# Mutating a nanobody against a Chryseobacterium DUF4595 protein

The target is a DUF4595 domain-containing protein from Chryseobacterium.

Target sequence: MLSCSGSNDETVDETQDLQPDKAYAFYVDTPYSGNTFVNNFHYQFTYENGDLKTFSLPTATFTLLYQNNQVKIVQGNYYVLHTIKNNRPIKSEFYDYSSVLFKTKLYSYSKGTVAVHEKEGNKDAYMTFYFNSDNNLIKQEMVVQKDGLNLGMYTSIYSDYDKAKNPFVKLGLVNDILFIKSLSTNNFRKIETSYESFTNQDIPTKIYNCVYKYDSNGQVLLYHPL

Starting nanobody, numbered sequentially along the chain: QVQLVESGGGLVQAGGSLRLSCAASGYISSILNMGWFRQAPGKEREGVAAMGLFDDSTLYADSVKGRFTISRDKGKNTVYLQMDSLKPEDTATYYCAAQTVPRFSGFSYQWGQGTQVTVSS

The predicted pose of the binder on its target:
């Protein structure tokens, strides 16, 4: 079974990970949830043998094909090839609708951190994700470069966790936003982001609140009456 | 990098029509779908219509179904929203949006600047 866990696959949960079948697009397509955009469109998810099989909007369906140590995600001519080790990606290769490789990601996993190097053309991003002892995501640092020269660093601080299971645990390969959301044991509800420019003025801290709804058992609802 | 430019907004009487256009440029081969969102003062932004660029499938909000039509010009990467039988409730800033292949910087949508539509009673 392939699942994207951002902190540590050694924490095997004997209860089954959540398998949401629907989610409003604002939970999937934005780094914060439910706050800035009301969107009456939603994703649908299907699973086979506990693994994500498809994710779709009414206008497009992406299919996950599992073979050996790889997961291929396909829609039309677009595809992503994830190389998997220890049930998590170590490399991702992104091909656009013209079948041109446009982005690569390399992943390294250590105790309490995940490091990702993303390359797209002449731009590079070096990311480090930090976790606390409860395996909740607490910080991301991202150094951005163009033509090998440092432009600046983004810092994101994550806090205000709920007590619910993370509904995104099996959805970390869907997109880069859900990769980040899937890394934490519980759902963070506050993000503080700042940018330190190496060439210009810094951008001061912006605060984002992530709003979730819960059922009577305290589980997150990703699809619910608005 | 995708750039979106809207046009066609304006003032119209209830029952009238307007046609919005959105031209996409830049990294076109990254675009999965395009659509229209709207935001009235004091309200959250909501989806209006979307079109899948791979198969030309369409989606409409219930409030506009039968009155609005989304279409595209395949050769020019331009999406249109034909708005007929307009009501005062349709008054909003209309934004073109393109959902692109997943990007790490946390953005799944590229947005236009918005165009104002005002429907007088």
């Amino acid at each position: 079974m392939l699942s994207c866990s951002g902190s540590n696959d050694e924490t095997v949960d004997e209860t089954q990970d959540l398998q949401p079948d629907k989610a409003y697009a604002f939970y999937v397509d934005t780094p914060y949830s439910g706050n800035t955009f009301v969107n009456n469109f939603h994703y649908q998810f299907t699973y086979e043998n506990g693994d994500l099989k498809t994710f779709s909007l009414p206008t497009a369906t992406f299919t996950l094909l599992y073979q050996n140590n790889q997961v291929k995600i396909v829609q039309g001519n677009y595809y992503v090839l994830h190389t998997i080790k220890n049930n998590r990606p170590i490399k991702s290769e992104f091909y656009d609708y013209s079948s041109v490789l446009f982005k690569t990601k390399l992943y390294s996993y250590s105790k309490g951190t995940v490091a990702v190097h993303e390359k797209e053309g002449n731009k590079d991003a070096y990311m480090t994700f930090y976790f606390n002892s409860d395996n909740n995501l607490i910080k991301q640092e991202m150094v951005v470069q163009k033509d090998g020269l440092n432009l600046g660093m983004y810092t994101s601080i994550y806090s205000d966790y709920d007590k619910a299971k993370n509904p995104f645990v099996k959805l970390g390969l869907v997109n880069d936003i859900l990769f980040i959301k899937s890394l934490s044991t519980n759902n963070f509800r506050k993000i503080e982001t700042s940018y330190e420019s190496f060439t210009n003025q810094d951008i001061p801290t912006k605060i984002y609140n992530c709003v979730y709804k819960y059922d009577s058992n305290g589980q997150v609802l990703l699809y619910h009456p608005l | 990098q995708v750039q979106l430019v809207e046009s066609g907004g304006g003032l119209v009487q209830a029952g009238g029509s307007l046609r919005l256009s959105c031209a996409a440029s830049g990294y076109i081969s990254s675009i999965l779908n395009m659509g229209w969102f709207r935001q009235a003062p004091g309200k959250e932004r909501e989806g209006v219509a979307a079109m899948g660029l791979f198969d030309d499938s369409t989606l409409y909000a219930d409030s506009v179904k039968g009155r609005f039509t989304i279409s595209r010009d395949k050769g020019k990467n331009t999406v249109y929203l034909q708005m007929d039988s307009l009501k005062p409730e349709d008054t909003a800033t209309y934004y073109c949006a393109a959902q692109t292949v997943p990007r790490f910087s946390g953005f799944s949508y590229q947005w236009g600047q918005g165009t104002q539509v005002t429907v007088s009673s």

All structures and binding effects described here are computed predictions, not laboratory measurements.

1. The first variant puts G106D into CDR3 of the starting nanobody, our initial template, which has no reliable pose from which to read contacts. Our model suggests that the mutation hinders recognition of the target. The variant cannot be placed reliably either, so the cause is unclear, and Gly106 stays.

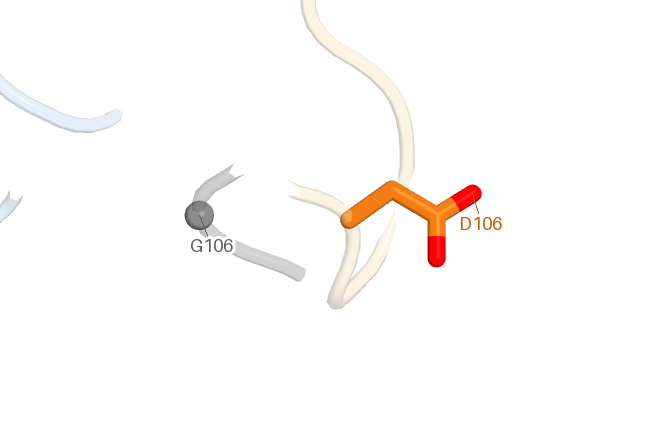
G106D, with the old binder laid onto the new pose, the old side chain gray and the new one orange; target residues, otherwise blue, are too distant to draw. Here and below, any dashes link polar atoms that lie close in one sampled model; a bond that most other predictions lack is treated as absent in the text.

2. Q99R, V101H and Y109V change CDR3 residues whose contacts are likewise unknown. Under these mutations, the interface is expected to become weaker. No trustworthy pose emerges to say which is responsible, and all three are dropped.

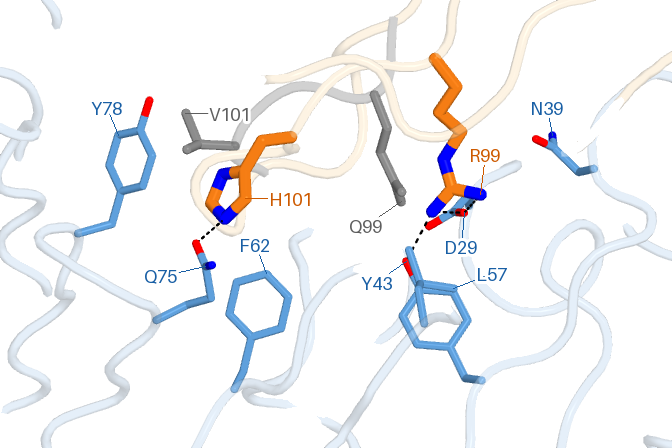
Q99R and V101H, with target residues including Asp29, Tyr43, Phe62 and Tyr78.

3. F107W enlarges a CDR3 aromatic residue with no established partner. When you put it into the binder, predicted affinity roughly holds. The pose remains uncertain, and the template keeps Phe107.

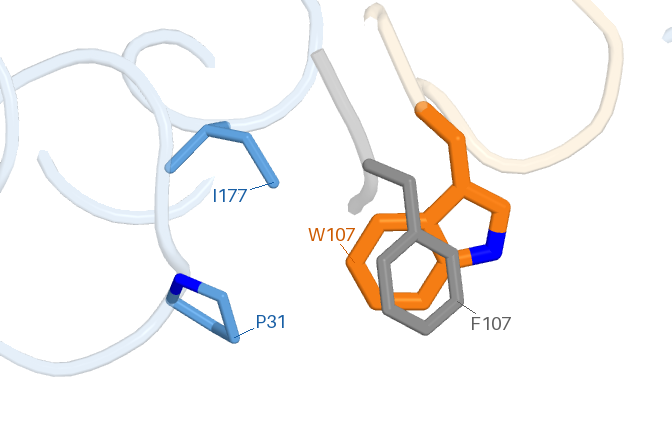
F107W, with target Pro31 and Ile177.

4. F104L and S105G shrink neighboring CDR3 residues in the still unplaced template. Carrying both, the binder improves in predicted binding and becomes the new template. It now has a credible pose, with Leu104 resting against target Glu118 and Gly105 making no lasting contact. A smaller side chain or a more flexible backbone may help the loop settle, but neither mutation can take the credit alone.

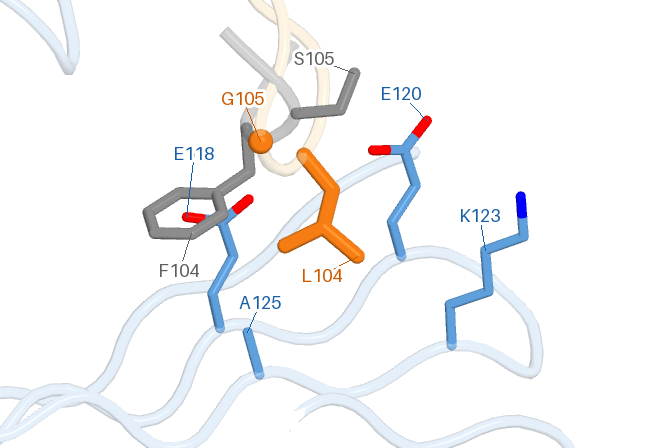
F104L and S105G, with the old binder laid onto the new pose beside target Glu118, Glu120, Lys123 and Ala125.

5. G106D and F107W now come together. In the template, Gly106 has no stable partner and Phe107 only grazes target Asp29. The model suggests that the pair greatly hinders recognition. The pose becomes unreliable, leaving no contacts to explain the loss, and the template stands.

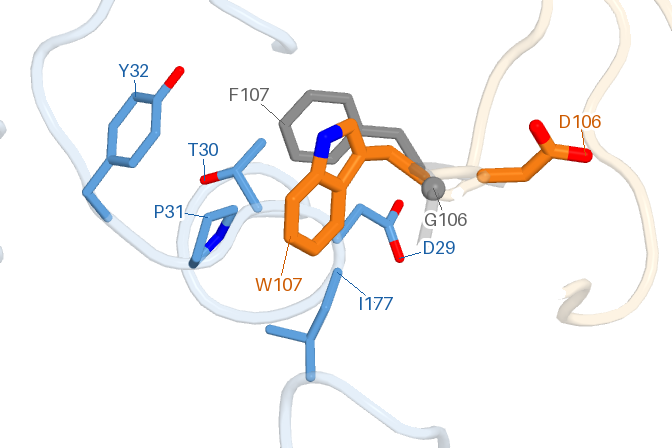
F107W and G106D, with target Asp29, Thr30, Pro31, Tyr32 and Ile177.

6. This variant combines A50E in CDR2 with P102G and F107W in CDR3. Ala50 lies against target Phe41, the Pro102 backbone hydrogen-bonds to target Lys103, and Phe107 brushes target Asp29. Under these mutations, the modelled interface becomes much weaker. Without a dependable pose, their effects cannot be separated, and the variant is set aside.

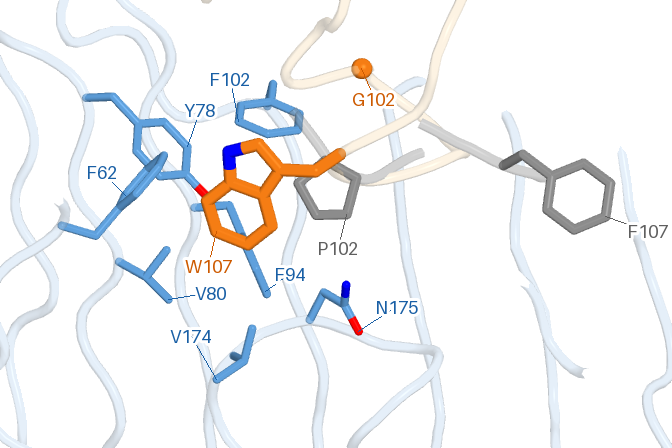
F107W and P102G laid onto the template's pose, with target residues including Phe62, Tyr78, Phe102 and Asn175.

7. F54S in CDR2 joins P102G and G106D. Beforehand, Phe54 leans on target Tyr97, Pro102 bonds through its backbone to target Lys103, and Gly106 has no regular contact. With these mutations in the binder, predicted affinity rises, and all three enter the template. Ser54 lightly touches target Gln75 and Tyr97, while Gly102 keeps the backbone bond. Asp106 settles against target Asn175, though near the like charge of target Asp176, and binder Arg103 loses its packing against target Glu120. The new polar contact may outweigh those costs, but no single mutation is isolated.

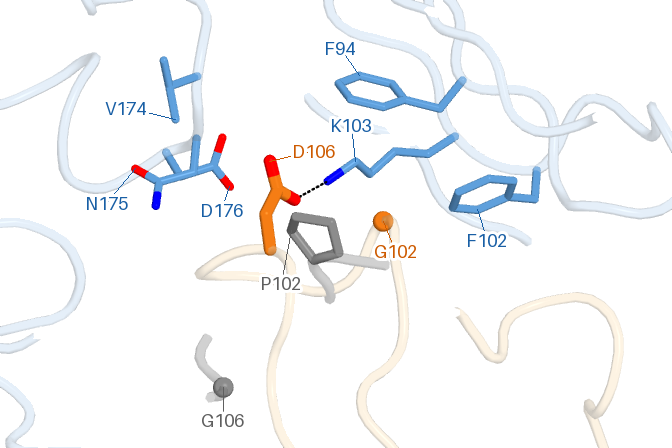
G106D and P102G, with the old binder laid onto the new pose and target residues including Lys103, Asn175 and Asp176.

8. Y27N replaces a CDR1 tyrosine that hydrogen-bonds to target Asp96 and lies against both it and target Phe102. Carrying this mutation, the binder is severely impaired in predicted binding relative to the template. Asn27 finds no stable partner and the pose shifts: binder Leu104 meets target Phe55, binder Phe107 trades target Leu57 for Pro31, and binder Asp106 leaves target Asn175. Asparagine can form hydrogen bonds, but probably lacks the reach and broad ring needed here. Tyr27 stays.

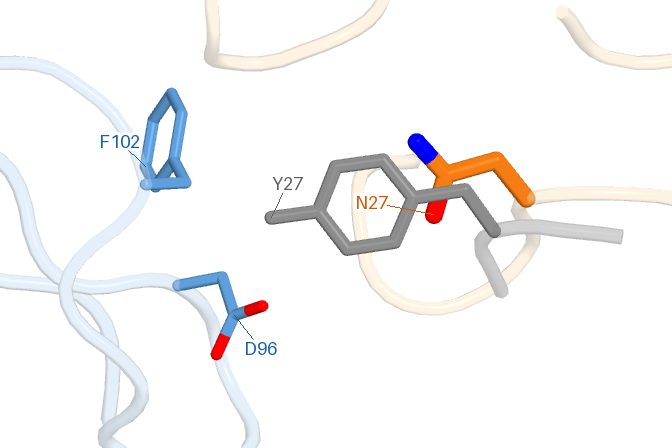
Y27N, with target Asp96 and Phe102.

9. N33S, G52R and G102P alter each CDR. Asn33 hydrogen-bonds to target Thr59, Gly52 just reaches that same residue, and Gly102 bonds through its backbone to target Lys103. Our model suggests that the combination sharply hinders recognition, so it is discarded. No reliable pose remains. Arginine might crowd the space beside target Thr59, but that is a guess when three residues change together.

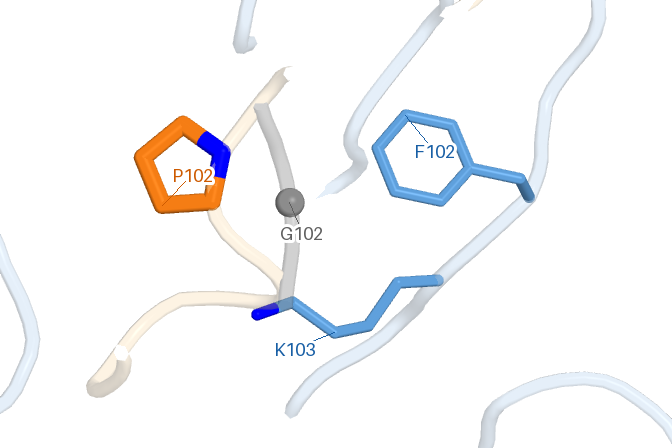
G102P laid onto the template's pose, with target Phe102 and Lys103.

10. L104F restores the original ring where Leu104 skims target Asp176. Under this mutation, the predicted interface becomes neither clearly stronger nor weaker, and Leu104 is kept. Phe104 presses against target Asp176 and Ile177, but binder Phe37 leaves the target's own Phe37, and binder Phe107 leaves target Leu57. The gains and losses plausibly cancel.

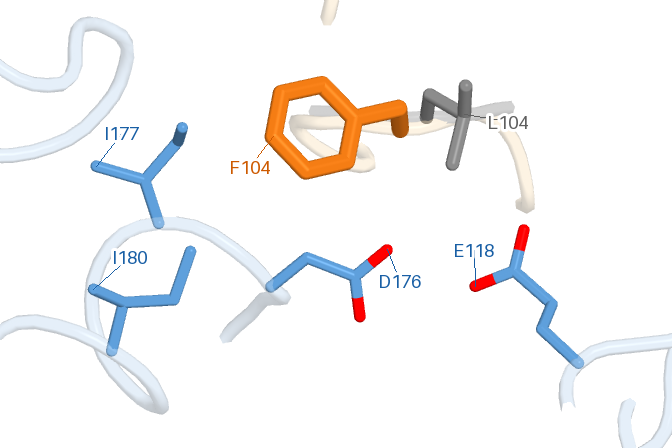
L104F, with target Glu118, Asp176, Ile177 and Ile180.

11. I31S puts a small polar residue in CDR1, where Ile31 makes only glancing contact with target Tyr97. When you make this change, computed affinity falls steeply, so Ile31 remains. Ser31 hydrogen-bonds to target Lys103, but in a different pose. Isoleucine may help shape the loop, since its slight contact hardly explains so large a loss.

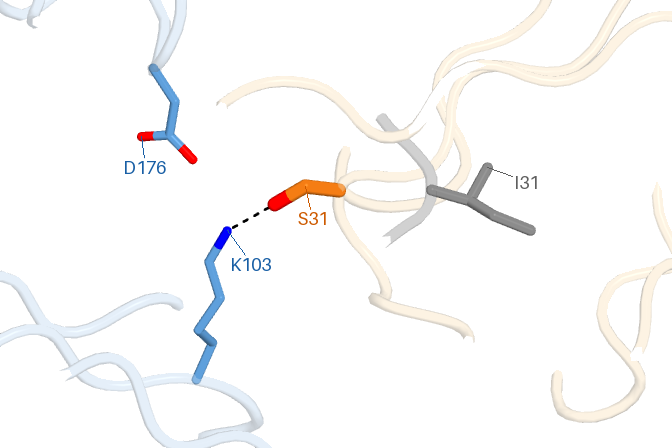
I31S, with the old binder laid onto the new pose beside target Lys103 and Asp176.

12. A50E returns alone, with Ala50 now just brushing target Thr59. Carrying it, the binder improves in predicted binding and becomes the template. Glu50 hydrogen-bonds to target Thr59, while binder Asn33 gives up its bond there. The long side chain and its carboxylate probably make a better partner for the threonine. A mutation from a losing combination, as in variant 6, can thus help on its own in another template.

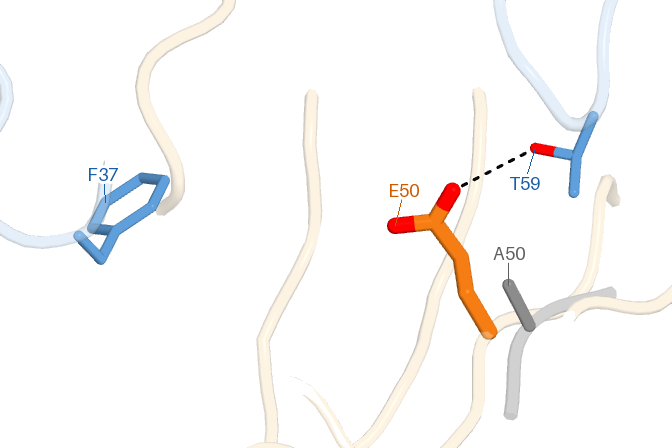
A50E, with target Phe37 and Thr59.

13. G52N adds a side chain in CDR2, where Gly52 scarcely contacts target Thr59. The model suggests that recognition is essentially unaffected, and Gly52 stays. Asn52 hydrogen-bonds to the backbone of target Thr59 and the pose shifts. Binder Asn33 regains its bond to that threonine, while binder Leu32 and Phe37 meet target Tyr97 and Thr36, respectively. However, binder Ser54 loses its bond to target Gln75, as does binder Ser57 to the target Thr59 backbone. The exchange appears about even.

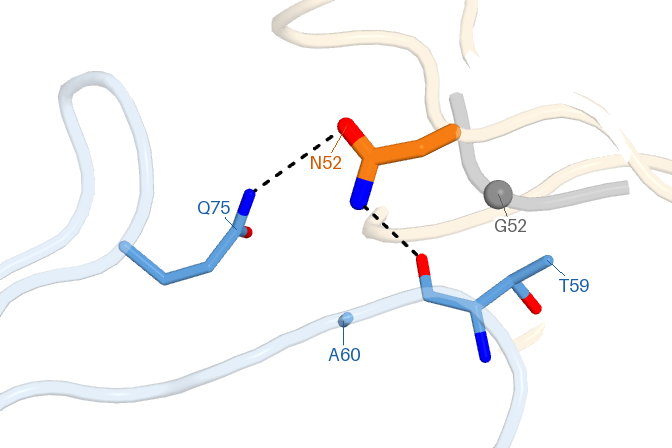
G52N, with target Thr59, Ala60 and Gln75.

14. Y27L, F107M and Y109V each remove an aromatic ring. Tyr27 bonds to and rests on target Asp96, Phe107 sits against target Leu57, and Tyr109 against target Phe37. Under these mutations, the interface is predicted to become far weaker, and the template is retained. The variant has no dependable pose. Hydrophobicity alone may not replace the rings, though losing Tyr27, costly in variant 8, could account for the result by itself.

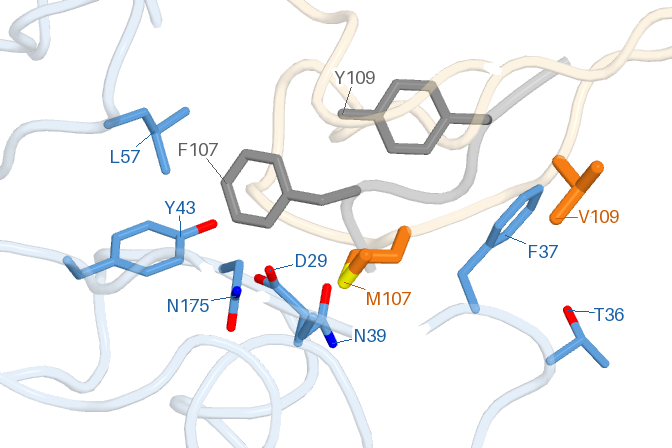
F107M and Y109V, with target residues including Phe37, Tyr43 and Leu57.

The best design is variant 12, carrying A50E, F54S, P102G, F104L, S105G and G106D. It is predicted to bind far better than the start, with a confidently modelled interface.

Final sequence: QVQLVESGGGLVQAGGSLRLSCAASGYISSILNMGWFRQAPGKEREGVAEMGLSDDSTLYADSVKGRFTISRDKGKNTVYLQMDSLKPEDTATYYCAAQTVGRLGDFSYQWGQGTQVTVSS

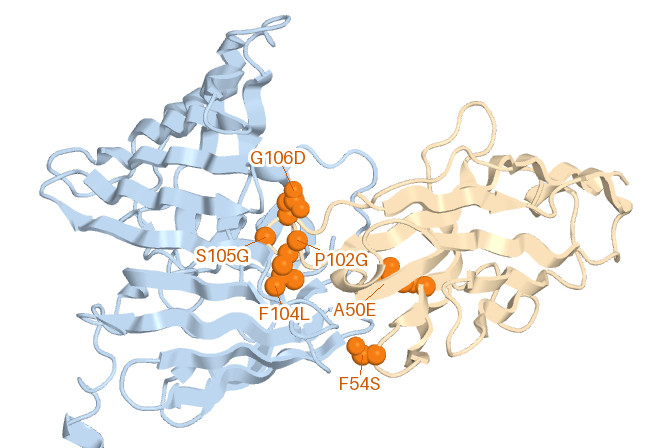
The final complex, with the target pale blue, the binder pale orange and side chains that differ from the start as orange spheres.

The predictions favor a binder that covers this target's hydrophobic residues and adds well-placed hydrogen bonds. In CDR1, that means tyrosine at position 27 to reach target Asp96, with isoleucine kept at 31. Binder Ser29 bonds to target Asp96 and the Tyr97 backbone, and binder Leu32 covers target Ala60 and Phe62. In CDR2, glutamate is favored over alanine at 50 as a partner for target Thr59. The small polar Ser54 and Ser57 bond to target Gln75 and the Thr59 backbone, while binder Leu59 rests on target Pro58.

In CDR3, Val101 fits against target Tyr78, Tyr97 and Phe102, the Gly102 backbone bonds to target Lys103, and Arg103 forms a salt bridge with target Glu118. Position 104 accepts leucine or phenylalanine. Binder Phe107 covers target Leu57, while Tyr109 and framework Trp111 meet target Phe37. Many of these roles rest on modelled contacts rather than isolated mutations.

The predictions argue most directly against small polar replacements at binder positions 27 and 31. They also disfavor stripping several aromatic rings at once, and the combinations tried with Trp107 or Arg52. A new contact offers little predicted benefit when it displaces equally useful ones elsewhere.